# A minibinder for the Rhodovirinae terminase small subunit

The site on the terminase small subunit from Rhodovirinae posed a mixed chemical problem. An exposed strand offered backbone hydrogen bonds, while the nearby helices interspersed greasy side chains with charged ones that are costly to bury without a partner. All structures and binding effects described here were computed, and none was measured.

Target sequence: MDLYNASLGEEEPETIELTHEQYEEAKAHFADIIAKGEAARRLAENDDFKLLIMQGYFVDEPSRMAELLSSGRLNDKVADDCTESIKAVGKFRNYMKNIVEQSNMAQDELKGLEEARDLAIKEAAGE

Starting binder sequence: EEEEEEAEALLRRASFRRKAYLKRLEEERKESGDDSGLIRVTLRDYTPSDFSDEELREVFDLFA

The 64-residue binder had a long first helix, a strand that paired with the target's, a connecting loop and a short second helix. Each design was made from, and compared with, the best so far, called the working design. Residues belong to the binder unless labelled as the target's.

## The paired strands and their flanks

Our model estimated that swapping Arg29 to Lys, Leu43 to Asn, Arg44 to His and Glu58 to Arg greatly diminished binding. Arg29, on the first helix, had hydrogen-bonded to the backbone of target Glu17 and lain against target Leu18, Thr19 and Gln22. Lysine, lacking arginine's broad, flat tip, kept only the packing and salt bridge with target Glu17. His44 and Arg58 lost salt bridges to target Asp108 and Arg41, respectively. These losses plausibly outweighed a new hydrogen bond from Asn43 to target Glu14.

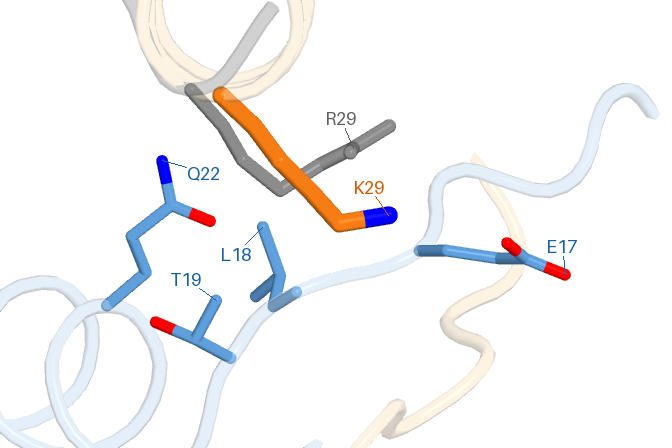
Arg29 to Lys near target Glu17, Leu18, Thr19 and Gln22, with the old side chain gray, the new one orange and target residues blue. Each close-up shows one of several predicted models, with close polar atoms joined by dashes; the text counts only contacts that most of the models share.

A design carrying Leu10 to Ile, Leu25 to Phe, Arg40 to Met and Leu43 to Phe was predicted to bind far less well than the working design. Ile10 shifted from target Lys97 to target Glu101, and Glu6 lost its salt bridge to that lysine. On the strand, neutral Met40 could not pair with the charge of target Glu17. Both phenylalanines kept the leucines' contacts, and Phe25 also reached target Glu25, so the contacts did not fully explain the drop.

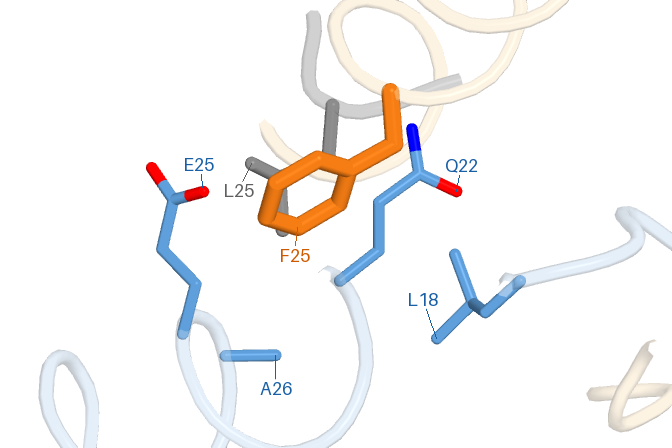
Leu25 to Phe beside target Leu18, Gln22, Glu25 and Ala26.

Applied together, Leu10 to Asn, Val41 to Met, Glu58 to Gln and Val59 to Asn yielded a looser binder in the prediction. Leu10 and Val59 had both rested on target Lys97, whose long stem suits nonpolar neighbors, whereas the polar asparagines only grazed the target. Gln58 lost the salt bridge to target Arg41. Met41 preserved the strand pairing, but its side chain traded target Leu18 for target Ile16.

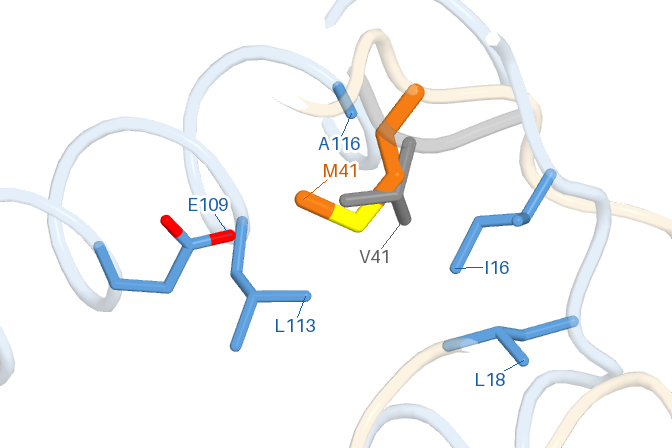
Val41 to Met among target Ile16, Leu18, Glu109, Leu113 and Ala116.

Per the model, Leu10 to Arg, Ser15 to Ala, Arg18 to Thr and Ile39 to Gly severely impaired recognition of the target. No reliable bound arrangement emerged, so the new contacts were unknown. Ile39 had paired with the backbone of target Leu18 and nestled among target His20, Tyr23, Ala116, Arg117 and Ala120. Glycine offers no side chain and makes strands floppier, so it was a likely contributor.

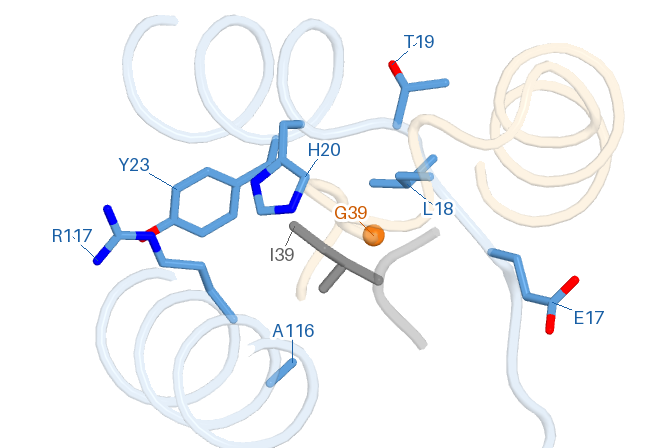
Ile39 to Gly, laid onto the earlier design's pose, near target Leu18, His20, Tyr23, Ala116 and Arg117.

## The connecting loop and the second helix

Given Leu11 to Ile, Leu43 to Ala, Tyr46 to Ile and Glu55 to Asp, the design was expected to fall far short of the working design in binding. Tyr46 had covered target Met105 while hydrogen-bonding to target Asp108 and Glu109. Isoleucine, with no hydroxyl, kept only the methionine contact. Ile11 left target Met105, and the smaller Ala43 stopped packing against target Glu14, though their backbones stayed bonded.

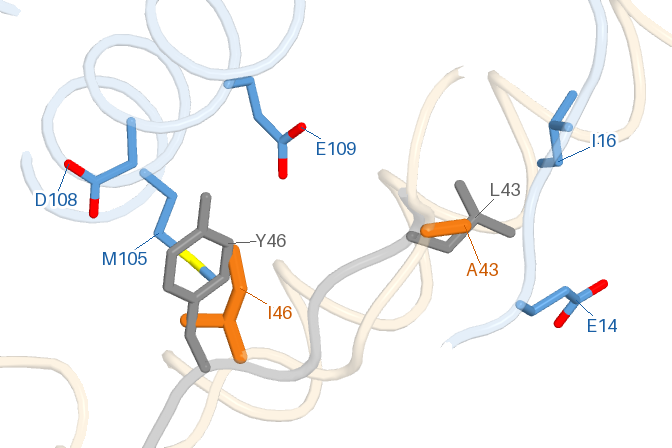
Leu43 to Ala and Tyr46 to Ile with target Glu14, Ile16, Met105, Asp108 and Glu109.

The design with Ala14 to Arg, Leu25 to Ser, Glu58 to Arg and Phe63 to His, set against the working design, was a much weaker predicted binder. Phe63 had occupied a largely hydrophobic pocket lined by target Ala40, Ala44, Phe49, Phe58 and Met96. The more polar histidine left it and touched target Val59 instead. Ser25 gave up packing on target Leu18 and Ala26, and Arg58 again lost the bridge to target Arg41. A new salt bridge from Arg14 to target Glu101 apparently could not compensate.

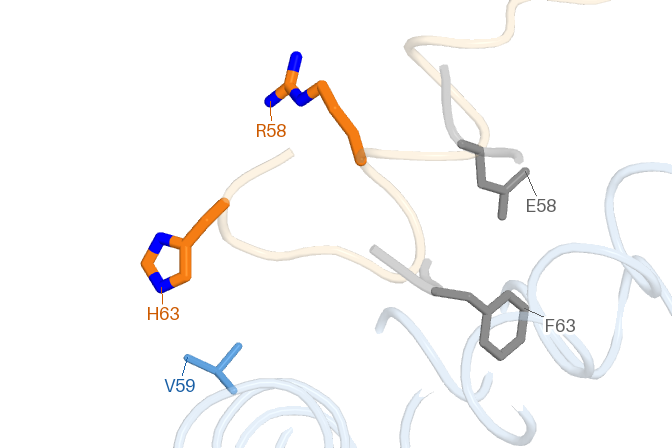
Phe63 to His and Glu58 to Arg with target Val59, the old binder laid onto the new pose.

Our model estimated that the single swap of Phe51 to Tyr boosted binding. This loop residue had packed on target Met105, but with the added hydroxyl it only brushed target Asp108. Elsewhere, Val59 and Phe63 gained contact with target Val100, while Arg44 and Tyr46 lost polar bonds to target Asp108. A hydroxyl may suit these acidic surroundings, although the contacts gave no clear explanation. Tyr51 was carried into the working design.

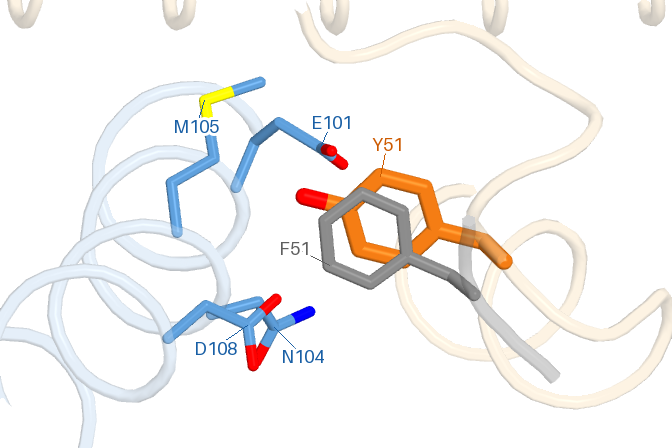
Phe51 to Tyr near target Glu101, Asn104, Met105 and Asp108.

## The first helix and the strand

A design carrying Leu10 to Met, Leu11 to Ile, Arg13 to Gln and Lys19 to Met was predicted to bind about as well as the working design. Flexible Met10 stayed on target Lys97 and spread onto target Asn98 and Glu101, while Ile11 moved from target Met105 to target Glu101. Met19 forfeited a salt bridge to target Glu14, and position 13 remained peripheral. Gains and losses may have cancelled, and the swaps were not kept.

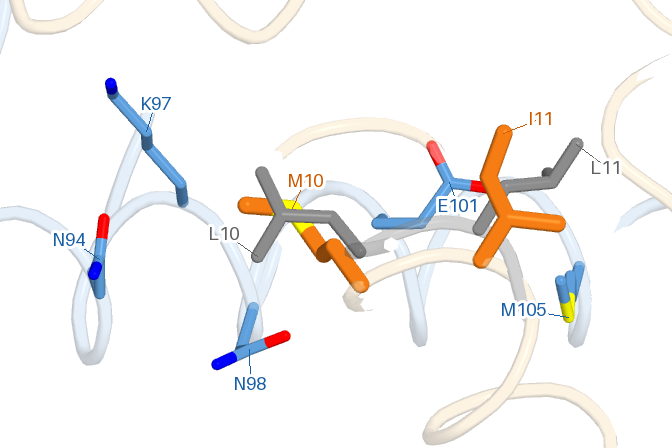
Leu10 to Met and Leu11 to Ile by target Asn94, Lys97, Asn98, Glu101 and Met105.

Combining Leu11 to Ala, Leu22 to Val, Glu28 to Lys and Leu38 to Arg yielded a far looser binder in the model. The shortened Ala11 and Val22 no longer reached target Met105 and Phe30, respectively. Arg38, just before the strand, made a backbone bond to target Leu18 but lost leucine's packing on target Glu17 and Thr19. Lys28 turned a like-charge encounter with target Glu25 into a salt bridge, which seemingly counted for less than the lost packing.

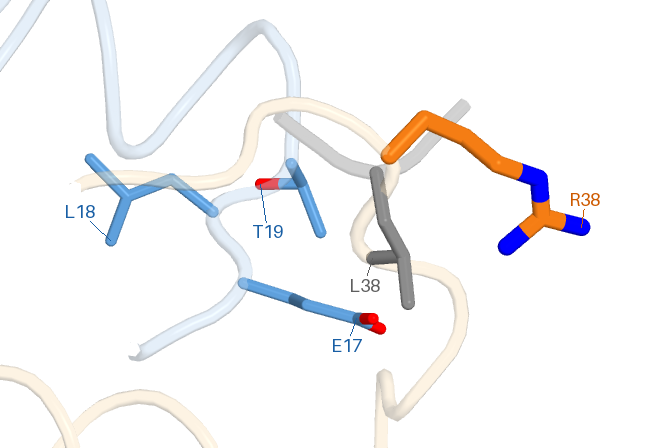
Leu38 to Arg beside target Glu17, Leu18 and Thr19.

Per the model, Leu10 to Phe, Arg17 to Asn, Leu25 to Ile and Ile39 to Gln strongly impaired recognition. Gln39 kept the backbone pairing, but of isoleucine's packing partners it retained only target Tyr23, suggesting that this niche preferred a branched hydrocarbon. Phe10 left target Lys97, Ile25 lost target Ala26, and position 17 stayed marginal.

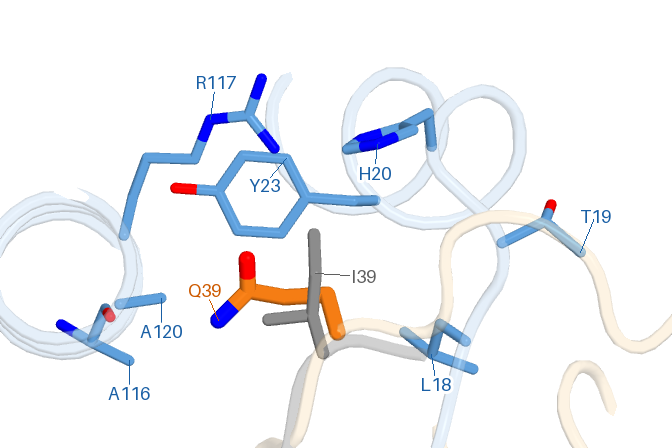
Ile39 to Gln near target Leu18, His20, Tyr23, Ala116, Arg117 and Ala120.

Given Leu11 to Ile, Ala14 to Asn, Arg44 to Lys and Leu62 to Ile, the design was expected to surpass the working design in binding. Ala14 had merely packed against the target helix. Asparagine's amide, which both donates and accepts hydrogen bonds, bonded to target Asn98, Glu101 and Gln102 while still touching target Met105. Lys44 restored the salt bridge to target Asp108, and Tyr46 and Tyr51 gained hydrogen bonds to target Asp108 and Glu101, respectively. Ile11 again moved to target Glu101, and Ile62 kept leucine's partners. The polar network probably helped, though no swap was isolated, and all four were carried forward.

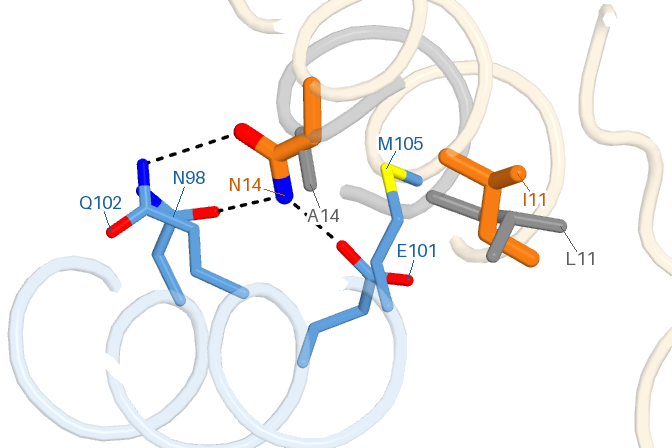
Ala14 to Asn and Leu11 to Ile with target Asn98, Glu101, Gln102 and Met105.

The design with Arg18 to Val, Arg40 to Pro, Asp45 to Thr and Pro48 to Leu, set against the working design, was a stronger predicted binder. Val18 gave up a salt bridge to target Glu109 but packed against it and target Phe30, and newly against target Met105. A small nonpolar residue may have fitted this spot more easily. Pro40 made only glancing contacts where arginine had originally bridged to target Glu17, but its neighbor Ile39 regained target Ala120. Thr45 and Leu48 made no lasting contact. The four swaps entered the working design together, and the credit could not be divided.

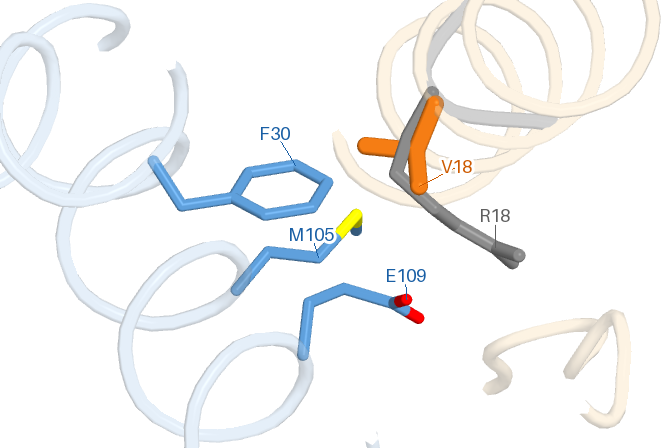
Arg18 to Val against target Phe30, Met105 and Glu109.

## The nonpolar patches

Our model estimated that Leu25 to His, Asp34 to Tyr, Tyr46 to Ala and Ile62 to Phe greatly diminished binding. It found no trustworthy placement for this binder, so only the old contacts offered clues. Ala46 lacked the ring and hydroxyl that had engaged target Met105, Asp108 and Glu109. Phe62 may have been too bulky for the space by target Arg41, Ala44 and Val100, and His25 brought polarity to a spot facing target Leu18.

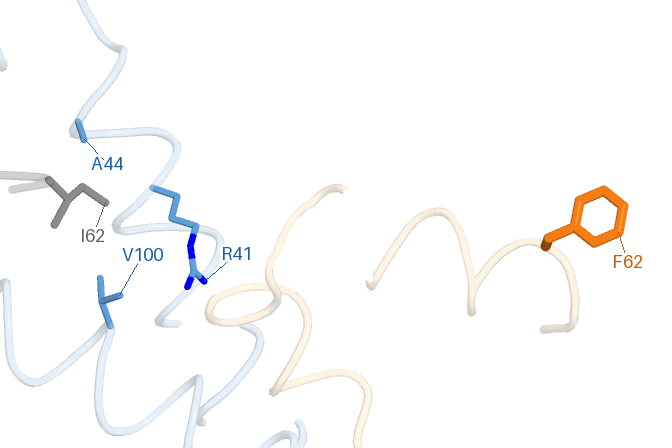
Ile62 to Phe, laid onto the earlier design's pose, near target Arg41, Ala44 and Val100.

A design carrying Glu6 to Tyr, Ile11 to Arg, Val59 to Ile and Phe63 to Ile was predicted to bind far less well than the working design. Ile63 made no lasting contact where phenylalanine had filled the pocket by target Phe49 and Met96, suggesting that hydrophobicity without the ring's size and shape was insufficient. Ile59 shifted to target Ala44 and Val100. Tyr6 lost the salt bridge to target Lys97, while Arg11 gained one to target Glu101.

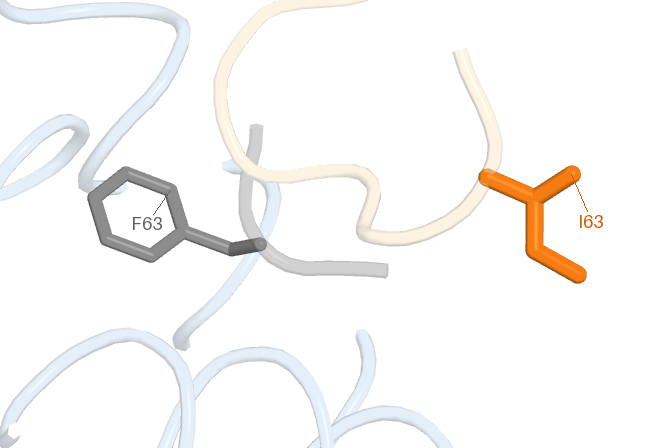
Phe63 to Ile, the old binder laid onto the new pose, with no target residue close enough to be drawn.

Applied together, Arg17 to Tyr, Leu22 to Phe, Glu26 to Ile and Leu43 to Tyr yielded a looser predicted binder. Phe22 extended from target Phe30 to target Ile16 and Leu113, and Tyr43 added a hydrogen bond to target Glu14. However, nonpolar Ile26 could not replace glutamate's hydrogen bond to the backbone of target Glu17, and Lys23 lost its salt bridge to target Glu14. These polar losses may have outweighed the extra packing.

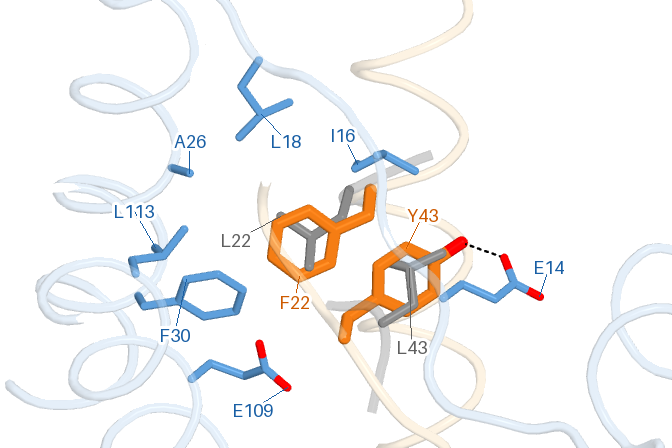
Leu22 to Phe and Leu43 to Tyr among target Glu14, Ile16, Leu18, Phe30 and Leu113.

## Along the first helix

Per the model, Val18 to Ala, Tyr21 to Phe, Glu26 to Asp and Asp61 to Asn left recognition about unchanged. Asp26 retained a carboxylate, along with the bond to the backbone of target Glu17 and the packing on target Ile16. Ala18 only skimmed valine's partners, Phe21 kept tyrosine's, and position 61 stayed off the target. The working design was retained.

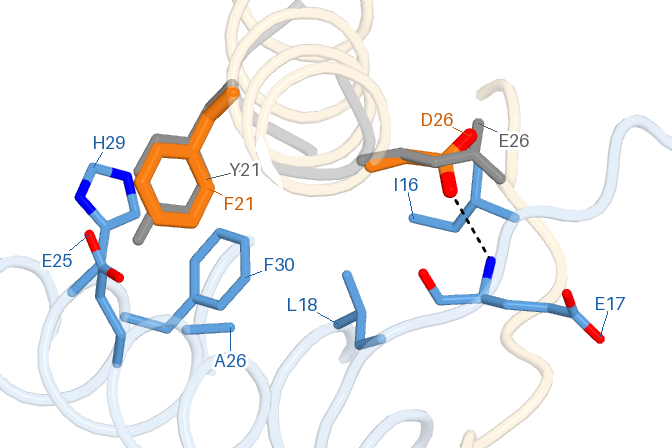
Tyr21 to Phe and Glu26 to Asp near target Ile16, Glu17, Ala26, His29 and Phe30.

Given Tyr21 to Phe alone, the design was expected to roughly equal the working design in binding. Either ring lay against target Ala26, His29 and Phe30, so the hydroxyl appeared dispensable. The swap was not kept.

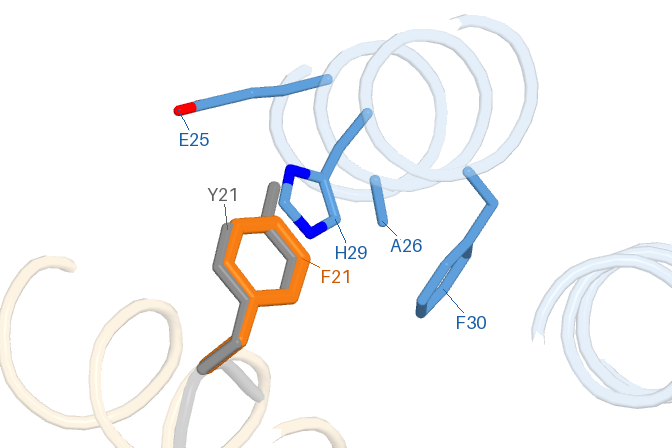
Tyr21 to Phe beside target Glu25, Ala26, His29 and Phe30.

The Arg13 to Thr design, set against the working design, was an approximately equivalent predicted binder. Neither side chain touched the target consistently, which probably explained the tolerance. This swap was also left out.

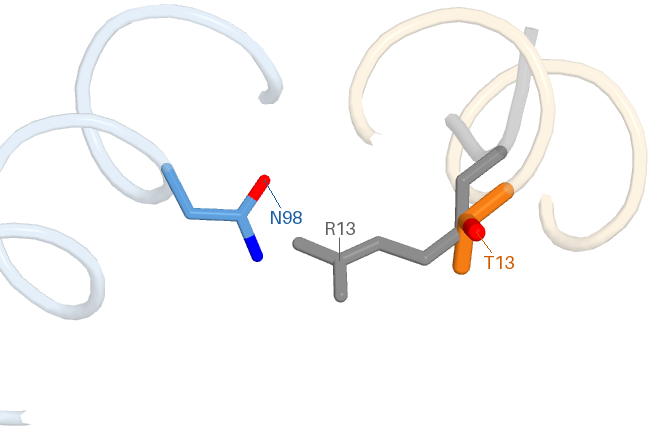
Arg13 to Thr near target Asn98.

## What this target wanted from a binder

The best design overall combined Ile11, Asn14, Val18, Pro40, Lys44, Thr45, Leu48, Tyr51 and Ile62. It was predicted to bind far better than the starting binder, with a confidently modelled interface.

Final binder sequence: EEEEEEAEALIRRNSFRVKAYLKRLEEERKESGDDSGLIPVTLKTYTLSDYSDEELREVFDIFA

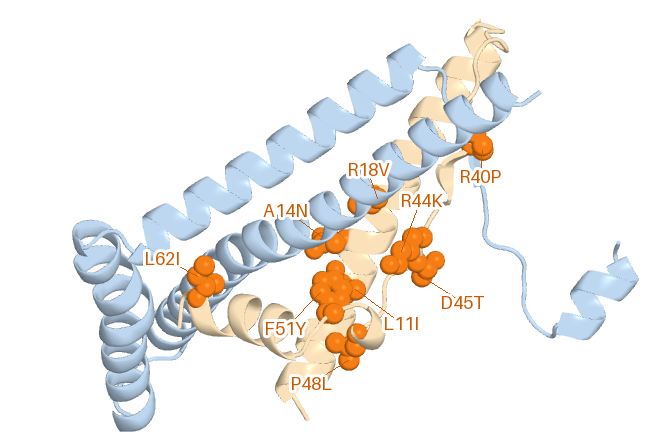
The whole final complex, with the target pale blue, the binder pale orange and side chains that differ from the start as orange spheres.

The predictions favored backbone pairing through positions 39, 41 and 43, with Ile39 reaching toward target Tyr23 and Ala116. They favored Phe63 in the pocket by target Phe49 and Met96, with aliphatic residues at 59 and 62 alongside. On the first helix, they favored a small nonpolar residue at 18, an aromatic ring at 21 and leucines at 22 and 25.

Among polar contacts, the predictions favored Asn14, Tyr46 and Tyr51 along the target helix bearing Glu101, Asp108 and Glu109, and a carboxylate at 26 and Arg29 facing the backbone of target Glu17. Glu6, Lys44 and Glu58 complemented target Lys97, Asp108 and Arg41, respectively.

Most swaps came in groups, so their individual roles remained inferences. The predictions disfavored designs that replaced Ile39, Tyr46 or Phe63, removed the acid at 58, or gave up nonpolar packing while gaining an exposed salt bridge.